Side-chain swaps in a minibinder for the sigma 54 modulation protein

The target is the sigma 54 modulation protein / S30EA ribosomal protein from Alphaproteobacteria.

Target sequence: MQIQINTDHNIQGDDRVAEVCEQIVTDALAPISSRLTRVEVHIKDIRGPKGGEDIRATVEARPEGLRPYAAHHDATDIKVALRQAAKKLKQRLDAEFGKLASH

Starting binder sequence: DDDDLEDEAYTLVARYLYDQPPRSREEFDRSRRNLIREYRRENRDRSEDRFRLFKRTVSGIYDWYYNEYYDRARRQ

This is the structural model for those sequences.
């Protein structure tokens, strides 16, 4: 599973942030990682209008032999946003993989 | 649900960019127009309000991907 981390240039992208994001995605997707060829993460500063959820995390995964799936989540913290987006994506992929197995 | 529609938009944009990676502003714009046109064709029963939300969401996603692409090219 190849992982690519993309941060908005408004977010100070240092190696530590990228390492944390890679670990979060690896942990969340570990049960299905052998079925994924690539995962891309996009972190954007969206400045919530009322001082709420300023960070949007998007996770895109490409299952082996299938087109990508993506999910997003907004939160005040990068780690929270990314964990929730990856959890939602994993749930969706589990459902899709379940459909394929039942045929 | 608006969150499900937004995730559908993120999924479709990811698929279009993956299938035909754009290399210019014009190619990004064409990809976006193609996606929106195909979505309308496949979802004619969807309400006008939901189409408008989808279109706004897709356009914002394409703008963001183009900015990431342009920023990387400029740093080279």
């Amino acid at each position: 599973m190849q992982i690519q981390i993309n941060t908005d240039h408004n977010i100070q992208g240092d190696d530590r942030v990228a390492e944390v994001c890679e670990q979060i995605v690896t942990d969340a997707l570990a049960p299905i990682s052998s079925r994924l060829t690539r995962v891309e993460v996009h972190i954007k500063d969206i400045r919530g209008p009322k001082g709420g959820e300023d960070i949007r995390a998007t996770v895109e995964a490409r299952p082996e032999g299938l087109r990508p799936y993506a999910a997003h989540h907004d939160a005040t913290d990068i780690k929270v946003a990314l964990r929730q987006a990856a959890k939602k994506l994993k749930q969706r992929l589990d459902a899709e993989f379940g459909k394929l197995a039942s045929h | 649900d608006d969150d499900d529609l937004e995730d559908e938009a993120y999924t479709l944009v990811a698929r279009y960019l993956y299938d035909q990676p754009p290399r210019s502003r014009e190619e990004f714009d064409r990809s976006r127009r193609n996606l929106i046109r195909e979505y309308r064709r496949e979802n004619r029963d969807r309400s006008e309000d939901r189409f408008r939300l989808f279109k706004r969401t897709v356009s914002g996603i394409y703008d963001w991907y183009y900015n990431e692409y342009y920023d990387r090219a400029r740093r080279q």

Each variant's structure and change in binding are computed predictions, not measurements.

1. Binder D7, in helix 1, forms a salt bridge with target K88, rests against A71 and hydrogen-bonds to the side chain and backbone of H72. Binder T11 hydrogen-bonds to target R92 and the A70 backbone, and binder A14 touches target E60. Do D to F at position 7, T to I at position 11 and A to H at position 14 make a better binder? No, it is predicted to be far worse, and the start remains the running best. The variant has no reliable placement on the target. Lost polar bonds or added bulk could be responsible, but no swap can be blamed alone.

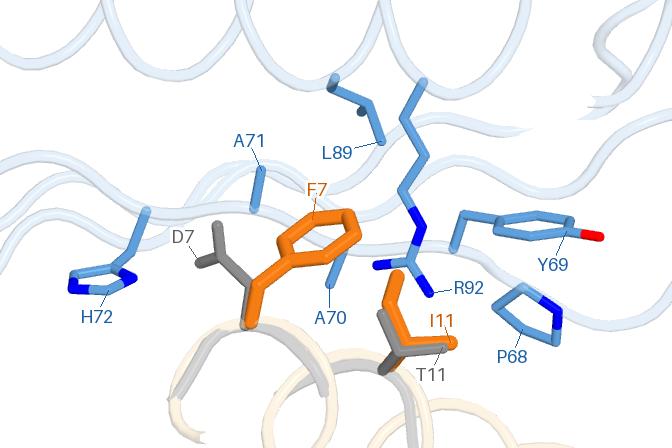
D to F at position 7 and T to I at position 11, laid onto the earlier pose, with old side chains gray, new ones orange and target residues, including A70, H72 and R92, blue. Each close-up shows one of several predicted models, with close polar atoms joined by dashes; a bond that most other predictions lack is treated as absent in the text.

2. Binder W64, in helix 3, lies against target H42, I43 and K44. Does W to R at position 64 improve affinity? No, predicted affinity is steady, and W stays. The arginine touches only target K44, bringing two positive charges together. That this is tolerated suggests the large ring contributes little.

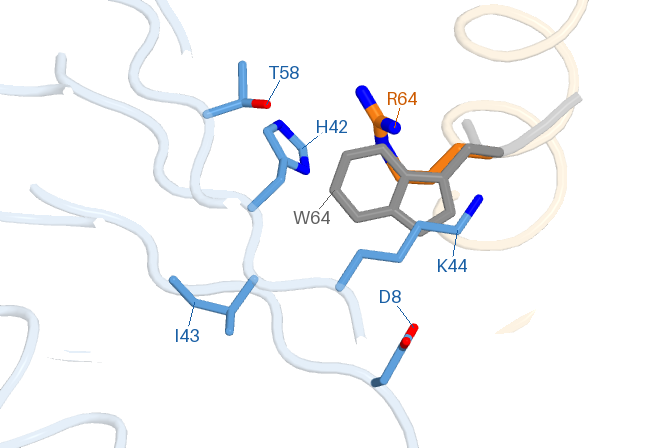
W to R at position 64, with target H42, I43 and K44.

3. Binder D1, at the tip of the chain, makes no lasting target contact. Would D to S at position 1 be a gain or a loss for binding? A predicted gain, and S1 joins the running best. The serine makes no lasting contact either, so the contacts do not explain the result.

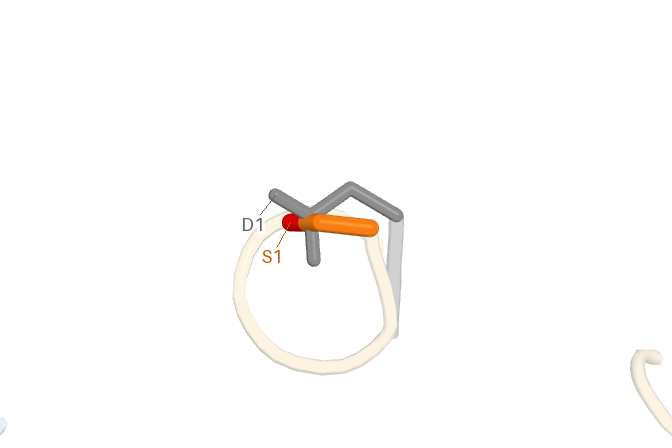
D to S at position 1, with no target residue near enough to draw.

4. Binder R15, in helix 1, lies against target P68 and the similarly charged R67, and hydrogen-bonds to the P68 backbone. After R to I at position 15, does the binder attach better? No, it is predicted to attach far less well, and R stays. Isoleucine touches both target residues, but the hydrogen bond goes, as does the salt bridge from binder D19 to target R67. These bonds apparently outweigh any relief from charge repulsion.

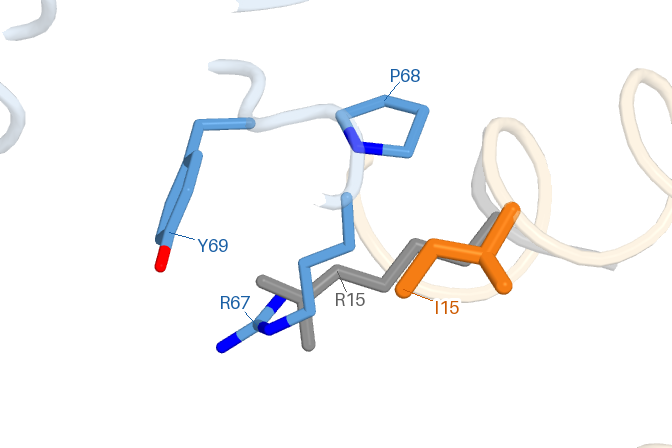
R to I at position 15, with target R67, P68 and Y69.

5. Binder D7 links target H72, on a strand, with target K88, on a helix. Is complex formation favoured or disfavoured by D to V at position 7? Strongly disfavoured in the prediction, so the swap is dropped. No dependable bound structure emerges. Valine's side chain can form neither hydrogen bonds nor a salt bridge, which probably removes an anchor.

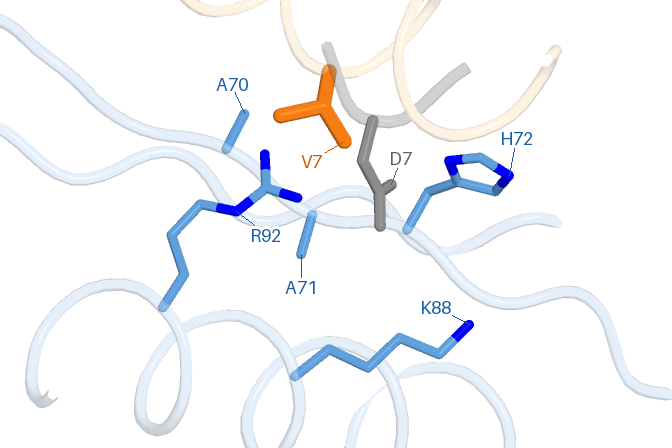
D to V at position 7, with target A71, H72 and K88.

6. Binder D7 offers target H72 and K88 a negatively charged carboxylate. Does D to S at position 7 improve binding, or is it a liability? It is a large predicted liability, and D stays. The binder's position is again uncertain. Polarity alone seems insufficient, since serine is shorter and has no charge to pair with the lysine.

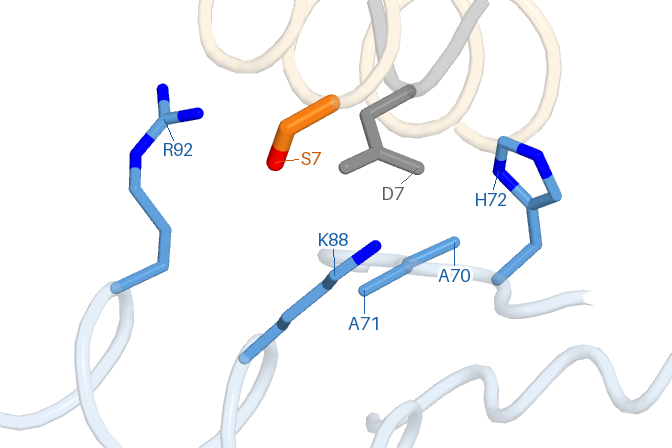
D to S at position 7, with target A71, H72 and K88.

7. Binder A14, in helix 1, sets its methyl group against target E60. Is the variant with A to G at position 14 the better binder? No, it is predicted to be far worse, and A stays. The complex cannot be modelled with confidence. Glycine removes the methyl group and tends to loosen helices, and either effect could matter here.

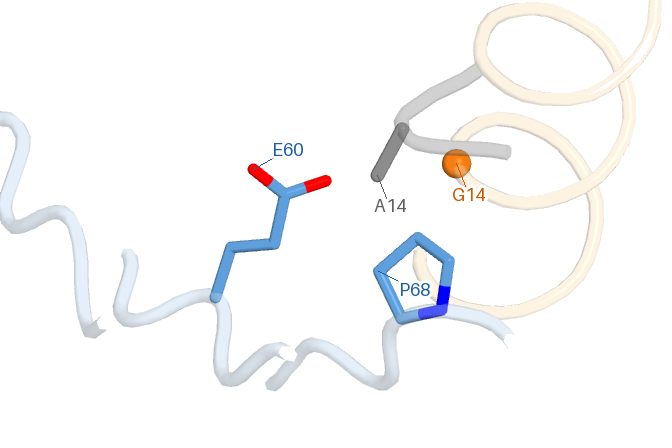
A to G at position 14, with target E60 and P68.

8. Binder E6 and E68 hydrogen-bond to target H72 and H42 respectively, while binder D19 pairs with target R67. Do E to Y at position 6, D to H at position 19 and E to M at position 68 improve affinity? No, predicted affinity drops, and none is kept. Binder Y6 rests on target R56 and H72, binder H19 only grazes target R67, and binder M68 touches target N6. Binder Y10 also loses its hydrogen bond to target R56, and binder D3 its salt bridge to target K88. The new packing seems a poor exchange for polar bonds, though each swap's share is unknown.

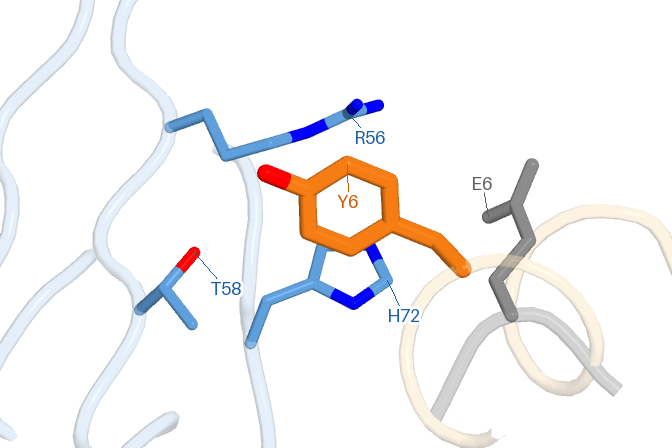
E to Y at position 6, with target R56, T58 and H72.

9. Binder E6 and D7 both hydrogen-bond to target H72, and binder R15 to the backbone of target P68. Would E to Q at position 6, D to E at position 7 and R to E at position 15 be a gain or a loss? A large predicted loss, leaving the running best unchanged. No trustworthy contacts can be read. Glutamate keeps the charge at position 7 but may be too long, and at position 15 it cannot donate arginine's hydrogen bond. The trial does not separate these possibilities.

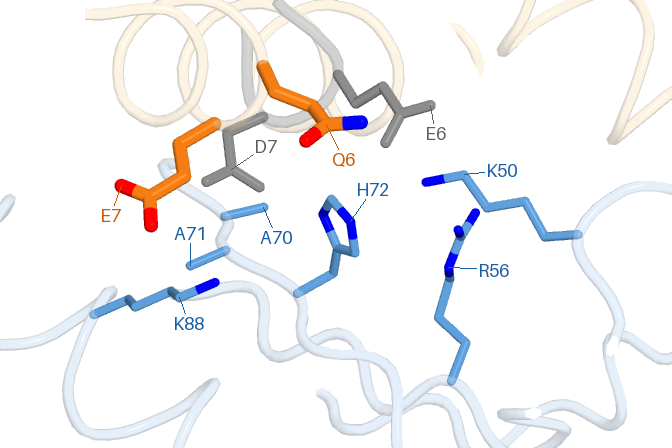
D to E at position 7 and E to Q at position 6, with target R56, H72 and K88.

10. One turn from binder D7 and its bonds to target H72 and K88, binder Y10 covers target T58 and H72 and hydrogen-bonds to R56. Binder Y18 leans on target R62 and P68. After D to N at position 7, Y to R at position 10 and Y to G at position 18, does the binder attach better? No, it is expected to attach far less well, and all three are discarded. It finds no convincing placement. Losing an acid and two aromatic rings plausibly weakens much of helix 1's binding face.

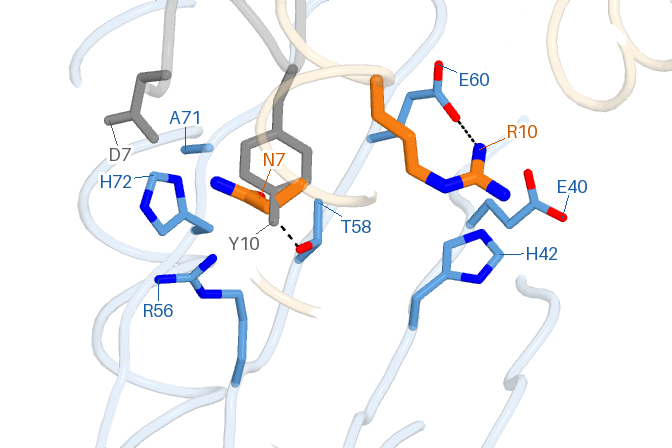
Y to R at position 10 and D to N at position 7, with target R56, T58 and H72.

11. Binder D7 holds target H72 and K88, binder Y18 meets target R62 and P68, and binder W64 meets target H42 and K44. Is complex formation favoured or disfavoured by D to I at position 7, Y to E at position 18 and W to Q at position 64? It is predicted to be strongly disfavoured, and the running best stands. The bound arrangement is uncertain. Judging by trials 5 and 6, losing the aspartate could suffice, so little can be concluded about the other swaps.

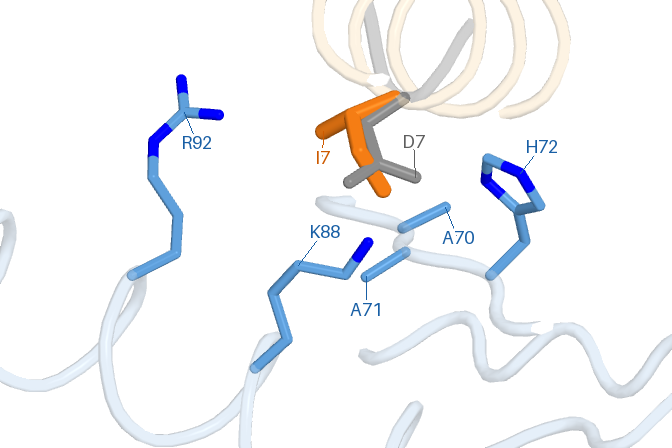
D to I at position 7, laid onto the earlier pose, with target A71, H72 and K88.

12. The ring of binder W64 spans target H42 and K44, both on one strand. Does W to M at position 64 improve binding, or is it a liability? It improves predicted binding, and M64 joins S1 in the running best. Methionine settles against target H42. A slimmer, flexible, nonpolar side chain may fit this surface more easily than tryptophan, without the charge that arginine brings near target K44.

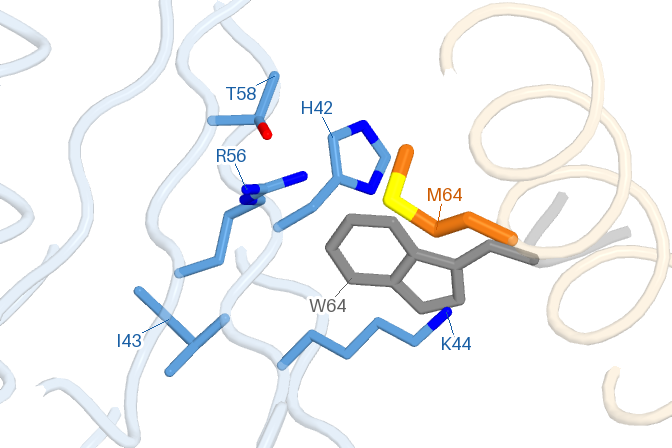
W to M at position 64, with target H42, K44 and T58.

13. Binder E6 bonds to target H72, binder D7 to target H72 and K88, and binder E68 to target H42. Do E to Y at position 6, D to H at position 7 and E to D at position 68 give the better binder? No, it is predicted to be worse, and none carries forward. Binder Y6 touches target H72 without a hydrogen bond, binder H7 bonds to target R92 instead of the old partners, and binder D68 preserves its predecessor's contacts. Binder Y10 loses its bond to target R56. The new link to target R92 may partly offset these losses, though no swap is isolated.

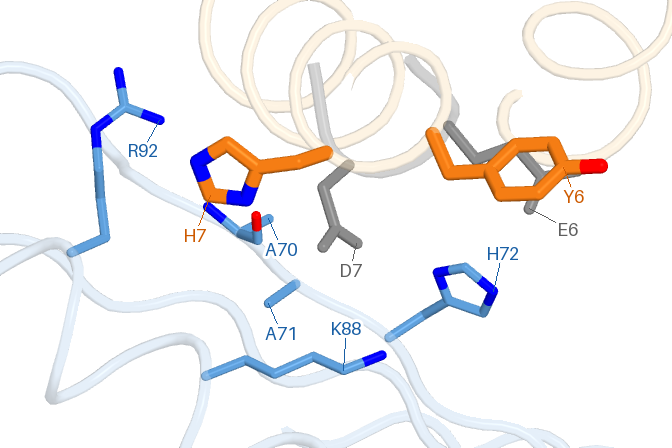
D to H at position 7 and E to Y at position 6, with target H72, K88 and R92.

14. With M64 in the binder, D7 still engages target A71, H72 and K88. Does D to V at position 7 improve affinity in this setting? No, predicted affinity drops sharply, and D stays. This time the complex can be modelled, and valine merely brushes target A70 and R92. Binder A14 also loses touch with target P68, and binder E68 with target N6, suggesting that the aspartate helps position both helices.

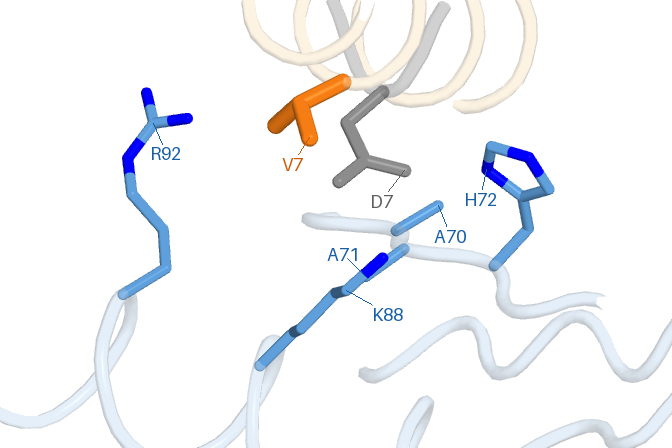
D to V at position 7, with target A70, H72, K88 and R92.

15. Binder P22 sits in a loop and has no regular partner on the target. Would P to A at position 22 be a gain or a loss? Neither one, by prediction, and the swap is not kept. Alanine also lacks a partner, and proline's rigidity appears unimportant here.

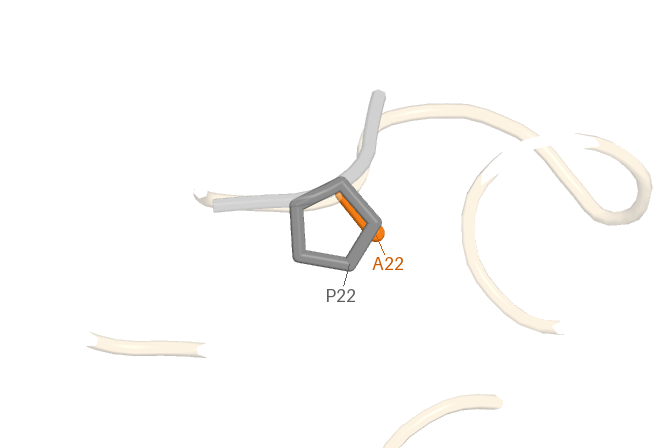
P to A at position 22, with no target residue near enough to draw.

16. Binder E6 hydrogen-bonds to target H72, while binder P22 and Y70, the latter in helix 3, make no sustained target contact. After E to K at position 6, P to A at position 22 and Y to E at position 70, does the binder attach better? Yes, it is predicted to attach better, and all three enter the running best. Binder K6 rests on target H72, near the positive target R56, while binder A22 and E70 have no lasting partners. Binder D3 gains contact with target H72, binder D71 gains a hydrogen bond to target H9, and binder R15 comes near the similarly charged target R92. The added contacts may outweigh the repulsion, but no single swap can take the credit.

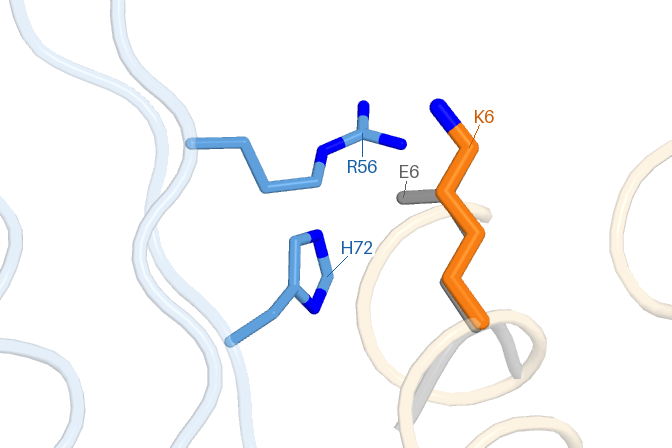
E to K at position 6, with target R56 and H72.

17. Binder D71, in helix 3, touches and hydrogen-bonds to H9 in a target loop. Is complex formation favoured or disfavoured by D to Y at position 71? Neither; predicted formation is about the same, and D stays. Tyrosine lies against target H9 without the hydrogen bond, so either ring packing compensates or the bond matters little.

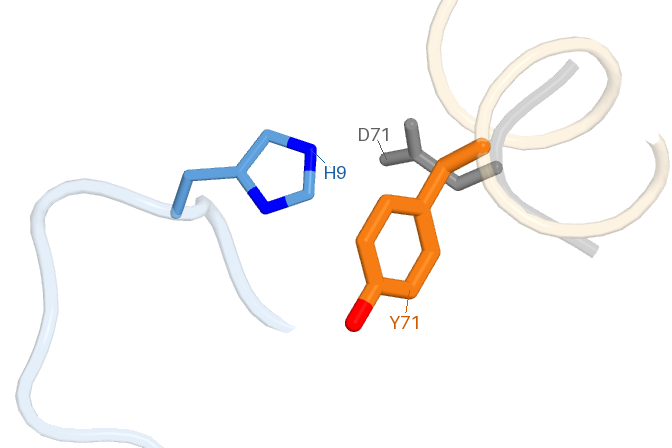
D to Y at position 71, with target H9.

The overall best is the design from trial 16, carrying S1, K6, A22, M64 and E70. It is predicted to bind far better than the start, with a confidently modelled interface.

Final binder sequence: SDDDLKDEAYTLVARYLYDQPARSREEFDRSRRNLIREYRRENRDRSEDRFRLFKRTVSGIYDMYYNEYEDRARRQ

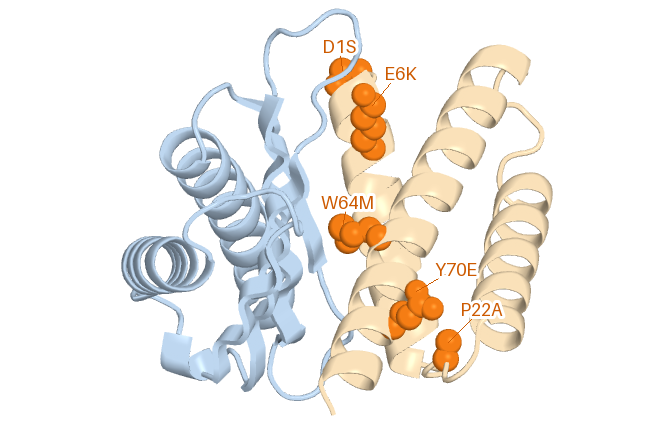
The whole final complex, with the target pale blue, the binder pale orange and side chains that differ from the start as orange spheres.

The predictions favour a binder anchored through helix 1. Position 7 needs aspartate to reach target H72 and K88, and every variant replacing it fares worse. Position 14 prefers alanine to glycine against target E60 and P68, and position 15 prefers arginine, which bonds to the target's P68 backbone, to isoleucine. Binder Y10 and Y18 supply aromatic packing, T11 a hydrogen bond to target A70, and D19 a salt bridge to target R67, although these four are only tested alongside other swaps.

On helix 3, the predictions favour flexible, nonpolar methionine at position 64 against target H42, with binder Y65 and E68 hydrogen-bonding to target E60 and H42 respectively. Binder positions 1, 6, 22, 70 and 71 leave some room for change. The swaps to avoid are those that put glycine into the contact face of helix 1 or trade its anchoring polar bonds for nonpolar packing.